The starting design is a nanobody modelled against a mostly helical patch of its target, a Fis family transcriptional regulator from the Terrabacteria group. Nothing here is measured in a lab: the structures and the effect of every change are computed.

Target sequence: MSLQLTITYPATFPDAIGKTREQFEQEAKWAMAVKLYEIKRLSSGMAAALIGVDRVTFILKLNDYSVPLIDLIEEEL

Starting nanobody: QVQLVESGGGLVQAGGSLRLSCAASGFLSSLNVMAWYRQAPGKEREWVAAISSDGRITKYADSVKGRFTISRDNAKNTVYLQMNSLKPEDTAVYYCYVHDLFQYWGQGTQVTVSA

Modelled complex:
């Protein structure tokens, strides 16, 4: 059984940050997954599954979100 | 849209080497992970190697560690897989994979390693 989270937002938001709708929604999804991982609510595997990528892809993408990576990278890699 | 074009596959004898390349065309955000996957006949696609956007972090599947090297050239948006000491069990279609905000797959290139 899977669940859905629905977020309604003003149509002007993607343009306001210079993104397409699809880019805006993907950034939001990644921000949620990364933050839940960072605050230890989700494991790296759970966060990767949330956004639909392999765990290795998720871990390498953490570098892009400025997560303090030394301990996380060494433990997860 | 981003298009991925693999090259470098072919037939090689066991113990040989091949170098795969995958060039990304179209707009690709500079913050992207590149990877190689492979799929042998009758098996599920498996991850082989991945490299971070700045090239500083690489990861390998245990079955290829020490034999394969992933690298990238960010000026060309190209990822490479140097495959050394090839074994018949490395025979597969190798797929290029890139993830920026979206994921992209190449069409695959066949690698065949004869005994």
């Amino acid at each position: 059984m899977s669940l859905q989270l629905t977020i309604t937002y003003p149509a002007t938001f993607p343009d306001a940050i210079g993104k397409t709708r699809e880019q805006f929604e993907q950034e939001a999804k990644w921000a949620m997954a990364v933050k839940l991982y960072e605050i230890k609510r989700l494991s790296s595997g759970m966060a990767a599954a949330l956004i639909g990528v392999d765990r290795v892809t998720f871990i390498l993408k953490l570098n892009d979100y400025s997560v303090p990576l030394i301990d996380l990278i060494e433990e997860e890699l | 849209q981003v298009q991925l074009v693999e090259s470098g596959g072919g037939l090689v004898q066991a113990g040989g080497s091949l170098r795969l390349s995958c060039a990304a065309s179209g707009f690709l955000s500079s913050l992207n992970v590149m990877a190689w996957y492979r799929q042998a006949p009758g098996k599920e696609r498996e991850w082989v190697a991945a490299i971070s956007s700045d090239g500083r972090i690489t990861k390998y599947a245990d079955s290829v560690k020490g034999r394969f090297t992933i690298s990238r050239d960010n000026a060309k948006n190209t990822v490479y897989l140097q495959m050394n000491s090839l074994k018949p069990e490395d025979t597969a279609v190798y797929y290029c994979y890139v993830h920026d905000l979206f994921q992209y797959w190449g069409q695959g290139t066949q690698v065949t390693v004869s005994a």

Numbering runs straight along each chain rather than following an antibody scheme. The nanobody's CDR1 and CDR2 loops lie over the target's Leu60, Lys61 and Asp64, while CDR3 reaches from Thr57 to the helix running from Glu22 to Trp30. The framework joins in, with Tyr37 hydrogen-bonding to the target's Asp54 and Trp47 resting on its Val56. Every swap is in the nanobody, and each mutant is compared with the working design, the best so far.

What does Tyr97Asn do at the base of CDR3, where the tyrosine leans on the target's Thr57? It is predicted to weaken binding. The mutant cannot be placed reliably, so its contacts are unknown, but a short polar side chain may cover the threonine poorly.

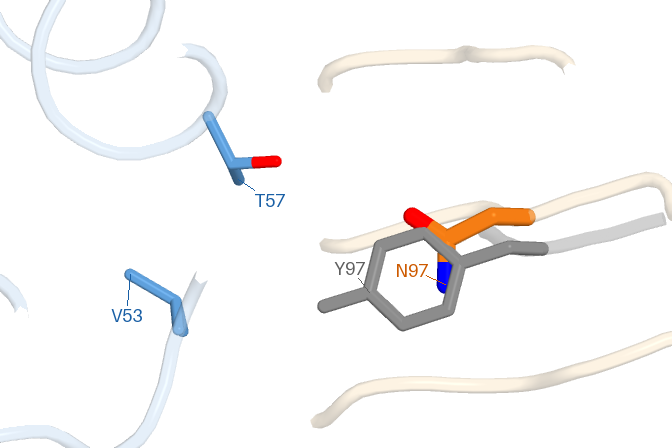
Tyr97Asn beside the target's Val53 and Thr57, with the old side chain gray, the new one orange and target residues blue. Here and below, any dashes link polar atoms that lie close in one sampled model; the text goes by what most predictions agree on, which may be fewer bonds.

How does Leu31Glu fare in CDR1, where leucine touches the target's Asp64 and its backbone hydrogen-bonds to the target's Lys61? Predicted binding is essentially unchanged, so the working design stays. The backbone bond, which needs no particular side chain, survives. Glutamate brings a like charge close to Asp64, apparently at little net cost.

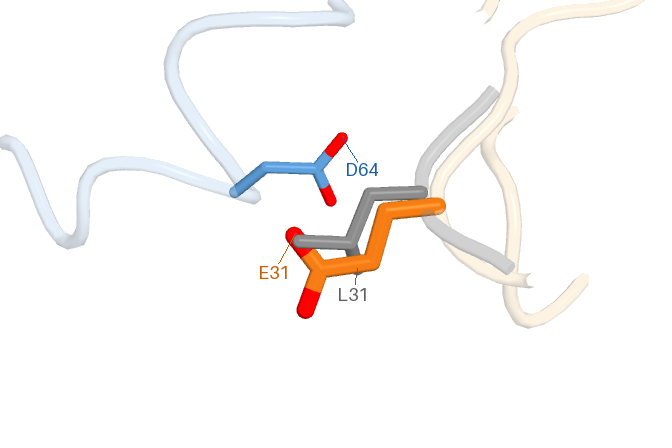
Leu31Glu beside the target's Asp64.

CDR3's Phe102 lies against the target's Glu22, Gln23 and Gln26, so what follows from Phe102Tyr? The mutant is expected to be a weaker binder, and no dependable pose emerges. The only addition is a hydroxyl, which may lack room or a suitable partner along this helix.

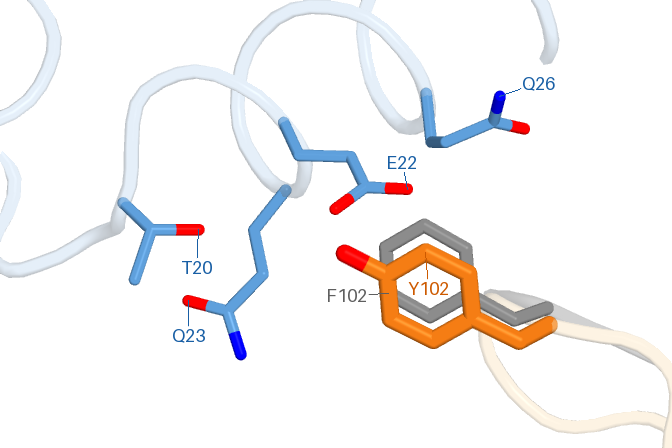
Phe102Tyr with the target's Thr20, Glu22, Gln23 and Gln26.

What about His99Glu, replacing a CDR3 ring that touches the target's Trp30 and Thr57? The swap is predicted to be harmless, but without a gain it is not kept. Glutamate hydrogen-bonds to Trp30 and forms a salt bridge with the target's Lys61, while the nanobody's Asp100 loses its backbone bond to that lysine. Gains and losses may simply cancel.

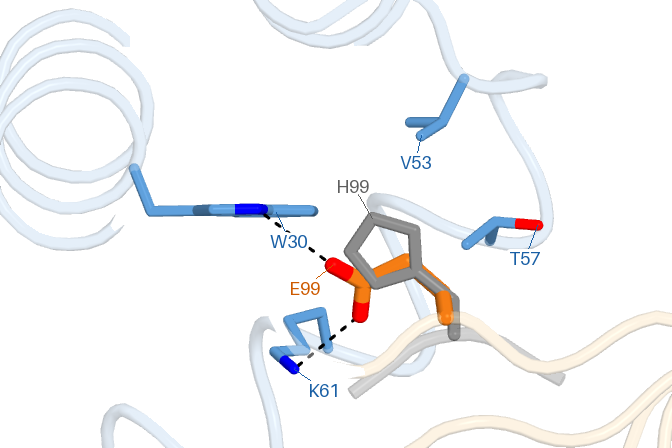
His99Glu among the target's Trp30, Val53, Thr57 and Lys61.

What happens when Val33Ala, Ile51Thr and Phe102Leu come together? Val33 in CDR1 sits on the target's Leu60 and Lys61, Ile51 in CDR2 only grazes Leu60, and Phe102 meets the Glu22 helix. Predicted binding is reduced, and the placement is uncertain. All three swaps remove nonpolar surface, a plausible cause, though none can be singled out.

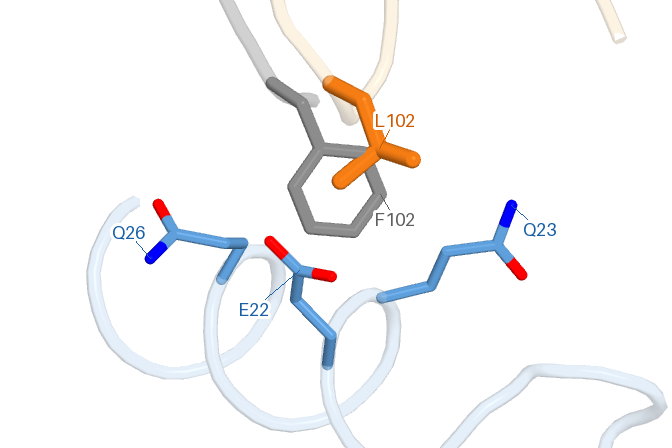
Phe102Leu with the target's Glu22, Gln23 and Gln26.

How do Ser53Thr, Tyr97Phe and Phe102Tyr behave as a set? CDR2's Ser53 hydrogen-bonds to the target's Asp64, and the two rings meet its Thr57 and Glu22 helix respectively. The combination is computed to be unfavorable, with no trustworthy pose. Phe102Tyr is a predicted setback alone and could be enough to explain this.

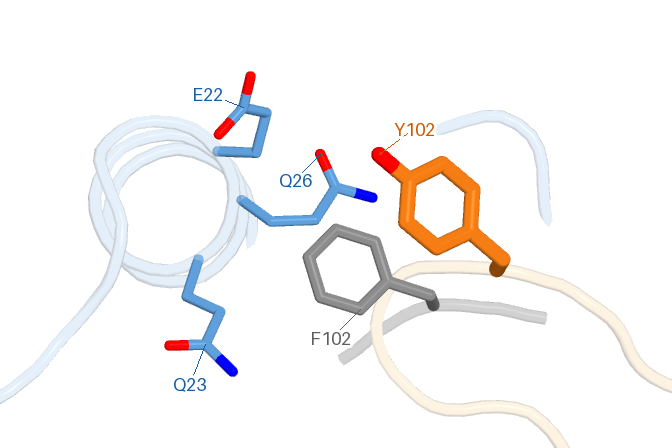
Phe102Tyr near the target's Glu22, Gln23 and Gln26.

What does Tyr97Phe do by itself to the ring resting on the target's Thr57? It is predicted to be harmful, and the complex is too uncertain to inspect. The tyrosine's hydroxyl has no modelled hydrogen bond to the target, so the contacts leave this unexplained.

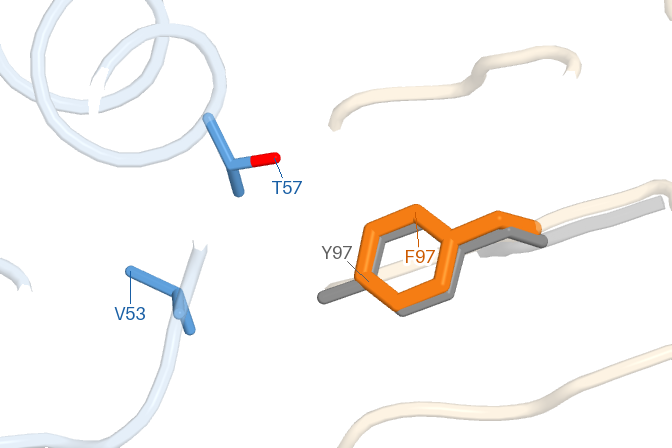
Tyr97Phe beside the target's Val53 and Thr57.

What comes of Leu31Ser, at the leucine that touches the target's Asp64 and bonds to its Lys61 through the backbone? This swap is predicted to strengthen binding, and it enters the working design. Serine keeps the backbone bond and adds side-chain hydrogen bonds to both residues. A small hydroxyl probably suits this charged spot better than a hydrocarbon does.

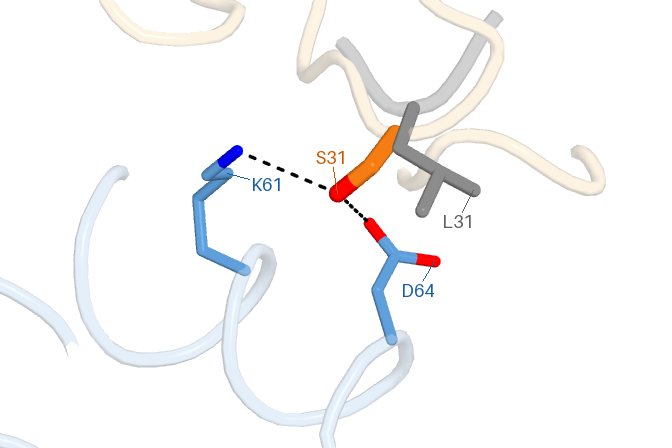
Leu31Ser with the target's Lys61 and Asp64.

Where do Ser31Asn, Tyr97Phe and Leu101Ile lead? Ser31 bonds to the target's Lys61 and Asp64, Tyr97 touches its Thr57, and CDR3's Leu101 lies along its Gln23, Gln26 and Glu27. A weaker binder is expected, and no clear pose is found. Since Tyr97Phe is computed to be unfavorable alone, little can be learned about the other two.

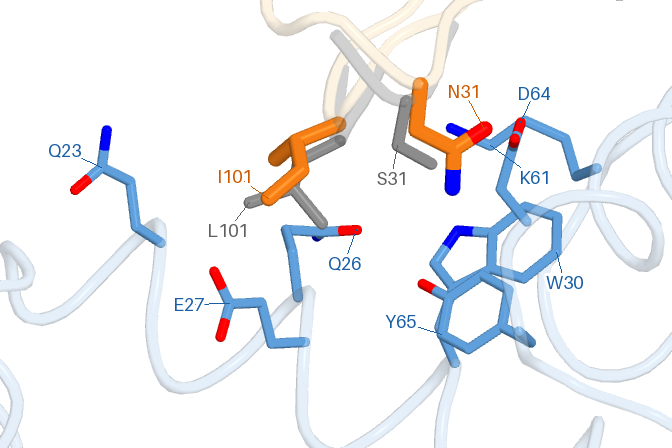
Leu101Ile and Ser31Asn with the target's Gln23, Gln26, Glu27, Trp30, Lys61, Asp64 and Tyr65.

What is the joint effect of Ser31Ile, Ile57Leu and His99Ala? Ser31 has those same bonds, CDR2's Ile57 touches the target's Leu60 and Asn63, and His99 now meets its Trp30, Val53 and Thr57. Predicted binding is about the same, and the working design stands. Ile31 keeps the backbone bond but cannot make serine's others, Leu57 lets go of Leu60, and Ala99 scarcely reaches the target. Meanwhile Leu101 gains a backbone bond to the target's Trp30, which may help offset the losses.

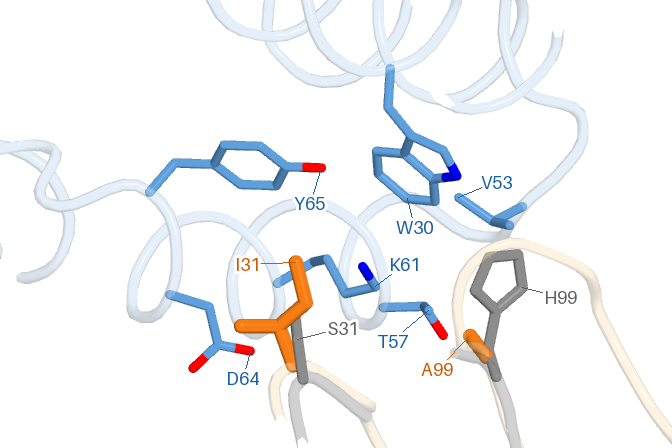
Ser31Ile and His99Ala with the target's Trp30, Val53, Thr57, Lys61, Asp64 and Tyr65.

How is Val33Tyr received where valine sits against the target's Leu60 and Lys61? Predicted binding is sharply reduced. There is no reliable structure to examine, but a broad, rigid ring probably does not fit so close to this helix.

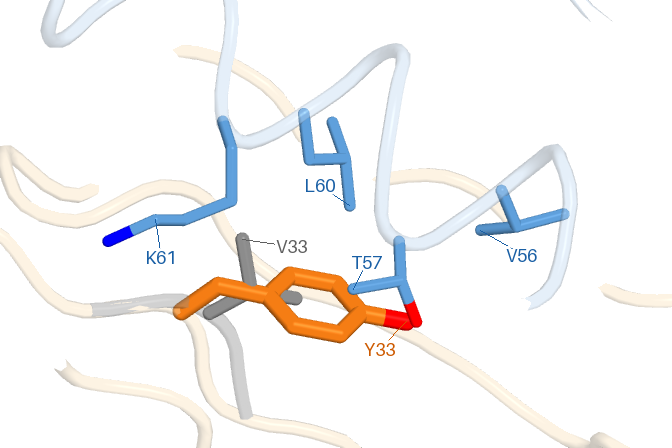
Val33Tyr with the target's Val56, Thr57, Leu60 and Lys61.

And Tyr97Trp, which enlarges the ring next to the target's Thr57? This mutant is expected to be a much weaker binder, and its position is unresolved. The double ring may crowd the target or disturb the base of CDR3.

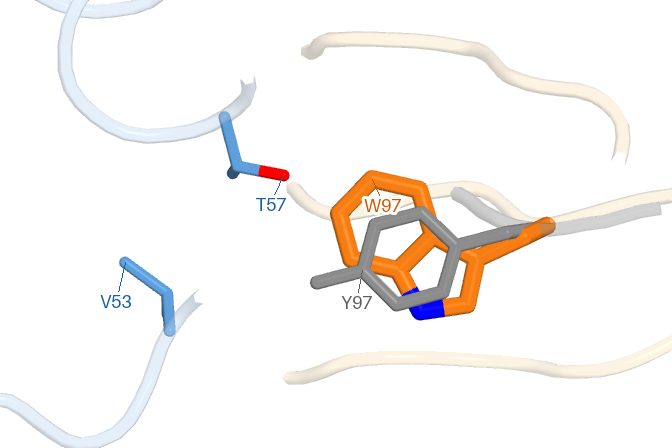
Tyr97Trp beside the target's Val53 and Thr57.

What does His99Asn make of the histidine's place among the target's Trp30, Val53 and Thr57? Predicted binding is improved, and the swap is carried forward. Asparagine keeps only the Thr57 contact, but Leu101 now touches the target's Trp30 and bonds to it through the backbone, and Gln103 bonds to the backbone of the target's Gly52. Bonds from Ser31's side chain and Asp100's backbone to the target's Lys61 are lost. A compact polar residue may let CDR3 settle better. Size alone is an unlikely explanation, since the alanine mutant, with its other swaps, shows no gain.

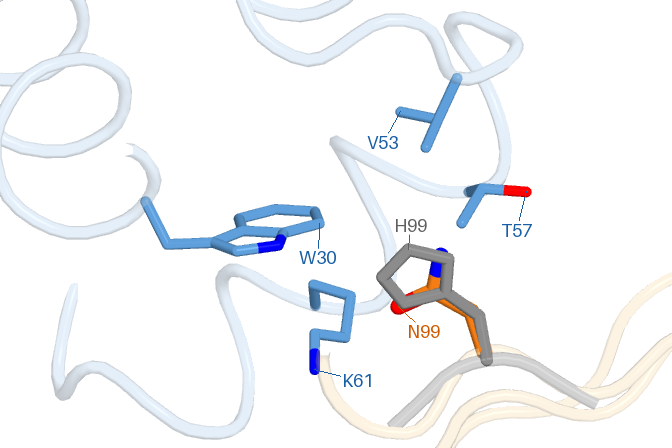
His99Asn among the target's Trp30, Val53, Thr57 and Lys61.

What results from combining Val33Met, Tyr97Leu and Gln103Asp? Val33 touches the target's Leu60 and Lys61, Tyr97 its Thr57, and CDR3's Gln103 its Gly52 and Val53. The trio is predicted to be helpful, and all three join the working design. Methionine spans Thr57, Leu60 and Lys61, and the nanobody's Ala50 gains contact with Leu60. Leu97 and Asp103 only brush the target, and Ser31 loses its bond to the target's Asp64. Flexible methionine may take over covering Thr57 from the tyrosine, but no swap here is tested alone.

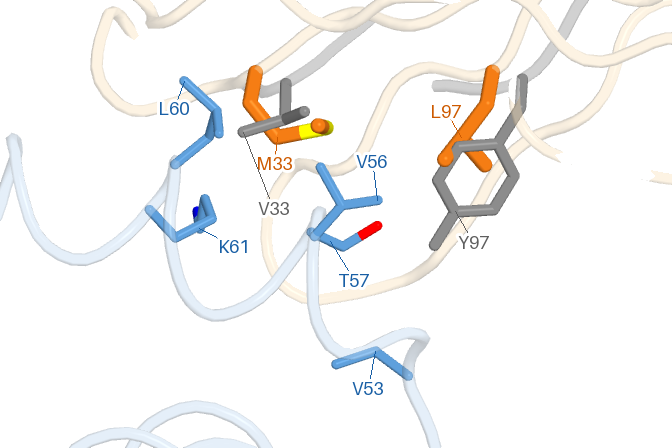
Val33Met and Tyr97Leu with the target's Val53, Val56, Thr57, Leu60 and Lys61.

How does CDR3 respond to Leu101Arg, Phe102Trp and Asp103Leu? Leu101 and Phe102 together line the target's Glu22-to-Trp30 helix, while Asp103 skims its Gly52, Val53 and Thr57. The set is computed to be strongly unfavorable and yields no credible pose. Larger side chains at 101 and 102 may spoil a close fit, even with acidic target residues near the arginine, but the blame cannot be divided.

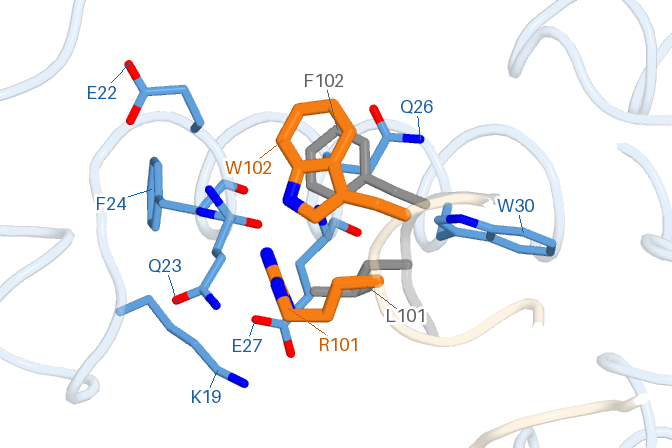
Leu101Arg and Phe102Trp, laid onto the earlier design's pose, with the target's Lys19, Glu22, Gln23, Phe24, Gln26, Glu27 and Trp30.

What does Ser52Tyr bring to CDR2, where the serine touches the target's Asn63? It is predicted to weaken binding and is not kept. The tyrosine lies on the target's Leu60 and bonds to its backbone, but the nanobody shifts. Tyr37 gains bonds to the target's Thr57, while Ser31 and Ser53 lose their hold on its Asp64 and Ala50 leaves Leu60. Making room for the ring seems to cost more than it returns.

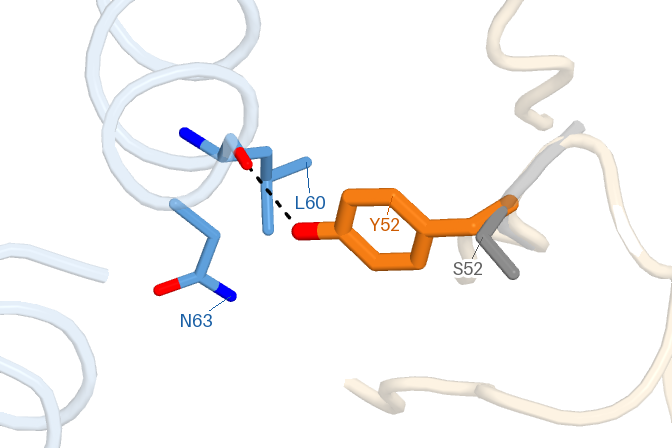
Ser52Tyr with the target's Leu60 and Asn63, the old binder laid onto the new pose.

The best design overall carries Leu31Ser, Val33Met, Tyr97Leu, His99Asn and Gln103Asp. It is expected to be a far stronger binder than the start, although its modelled interface is only moderately confident.

Final nanobody: QVQLVESGGGLVQAGGSLRLSCAASGFLSSSNMMAWYRQAPGKEREWVAAISSDGRITKYADSVKGRFTISRDNAKNTVYLQMNSLKPEDTAVYYCLVNDLFDYWGQGTQVTVSA

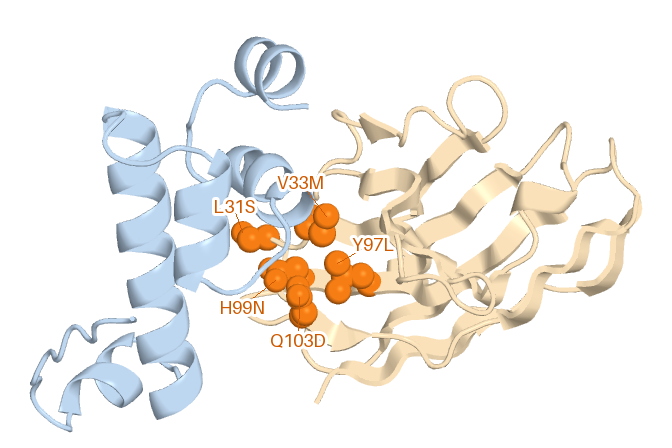
The final complex, with the target pale blue, the nanobody pale orange and the side chains that differ from the start as orange spheres.

Against this target, the predictions favor nonpolar cover for its Thr57, Leu60 and Lys61, supplied by the nanobody's Met33 with help from Ala50 and Ile57. Around the target's Asn63 and Asp64 they favor small polar side chains, with serines at nanobody positions 31, 52 and 53. In CDR3 they favor a compact asparagine at 99, and Leu101 and Phe102 along the Glu22-to-Trp30 helix. Framework Tyr37 and Trp47 keep their places on the target's Asp54 and Val56, though neither is varied.

The predictions argue against tyrosine at nanobody positions 33, 52 and 102, and against asparagine, phenylalanine or tryptophan at 97, where leucine is supported only alongside Met33 and Asp103. They also give little reason to chase a single salt bridge or hydrogen bond, since the fit of the surrounding loop appears to matter more.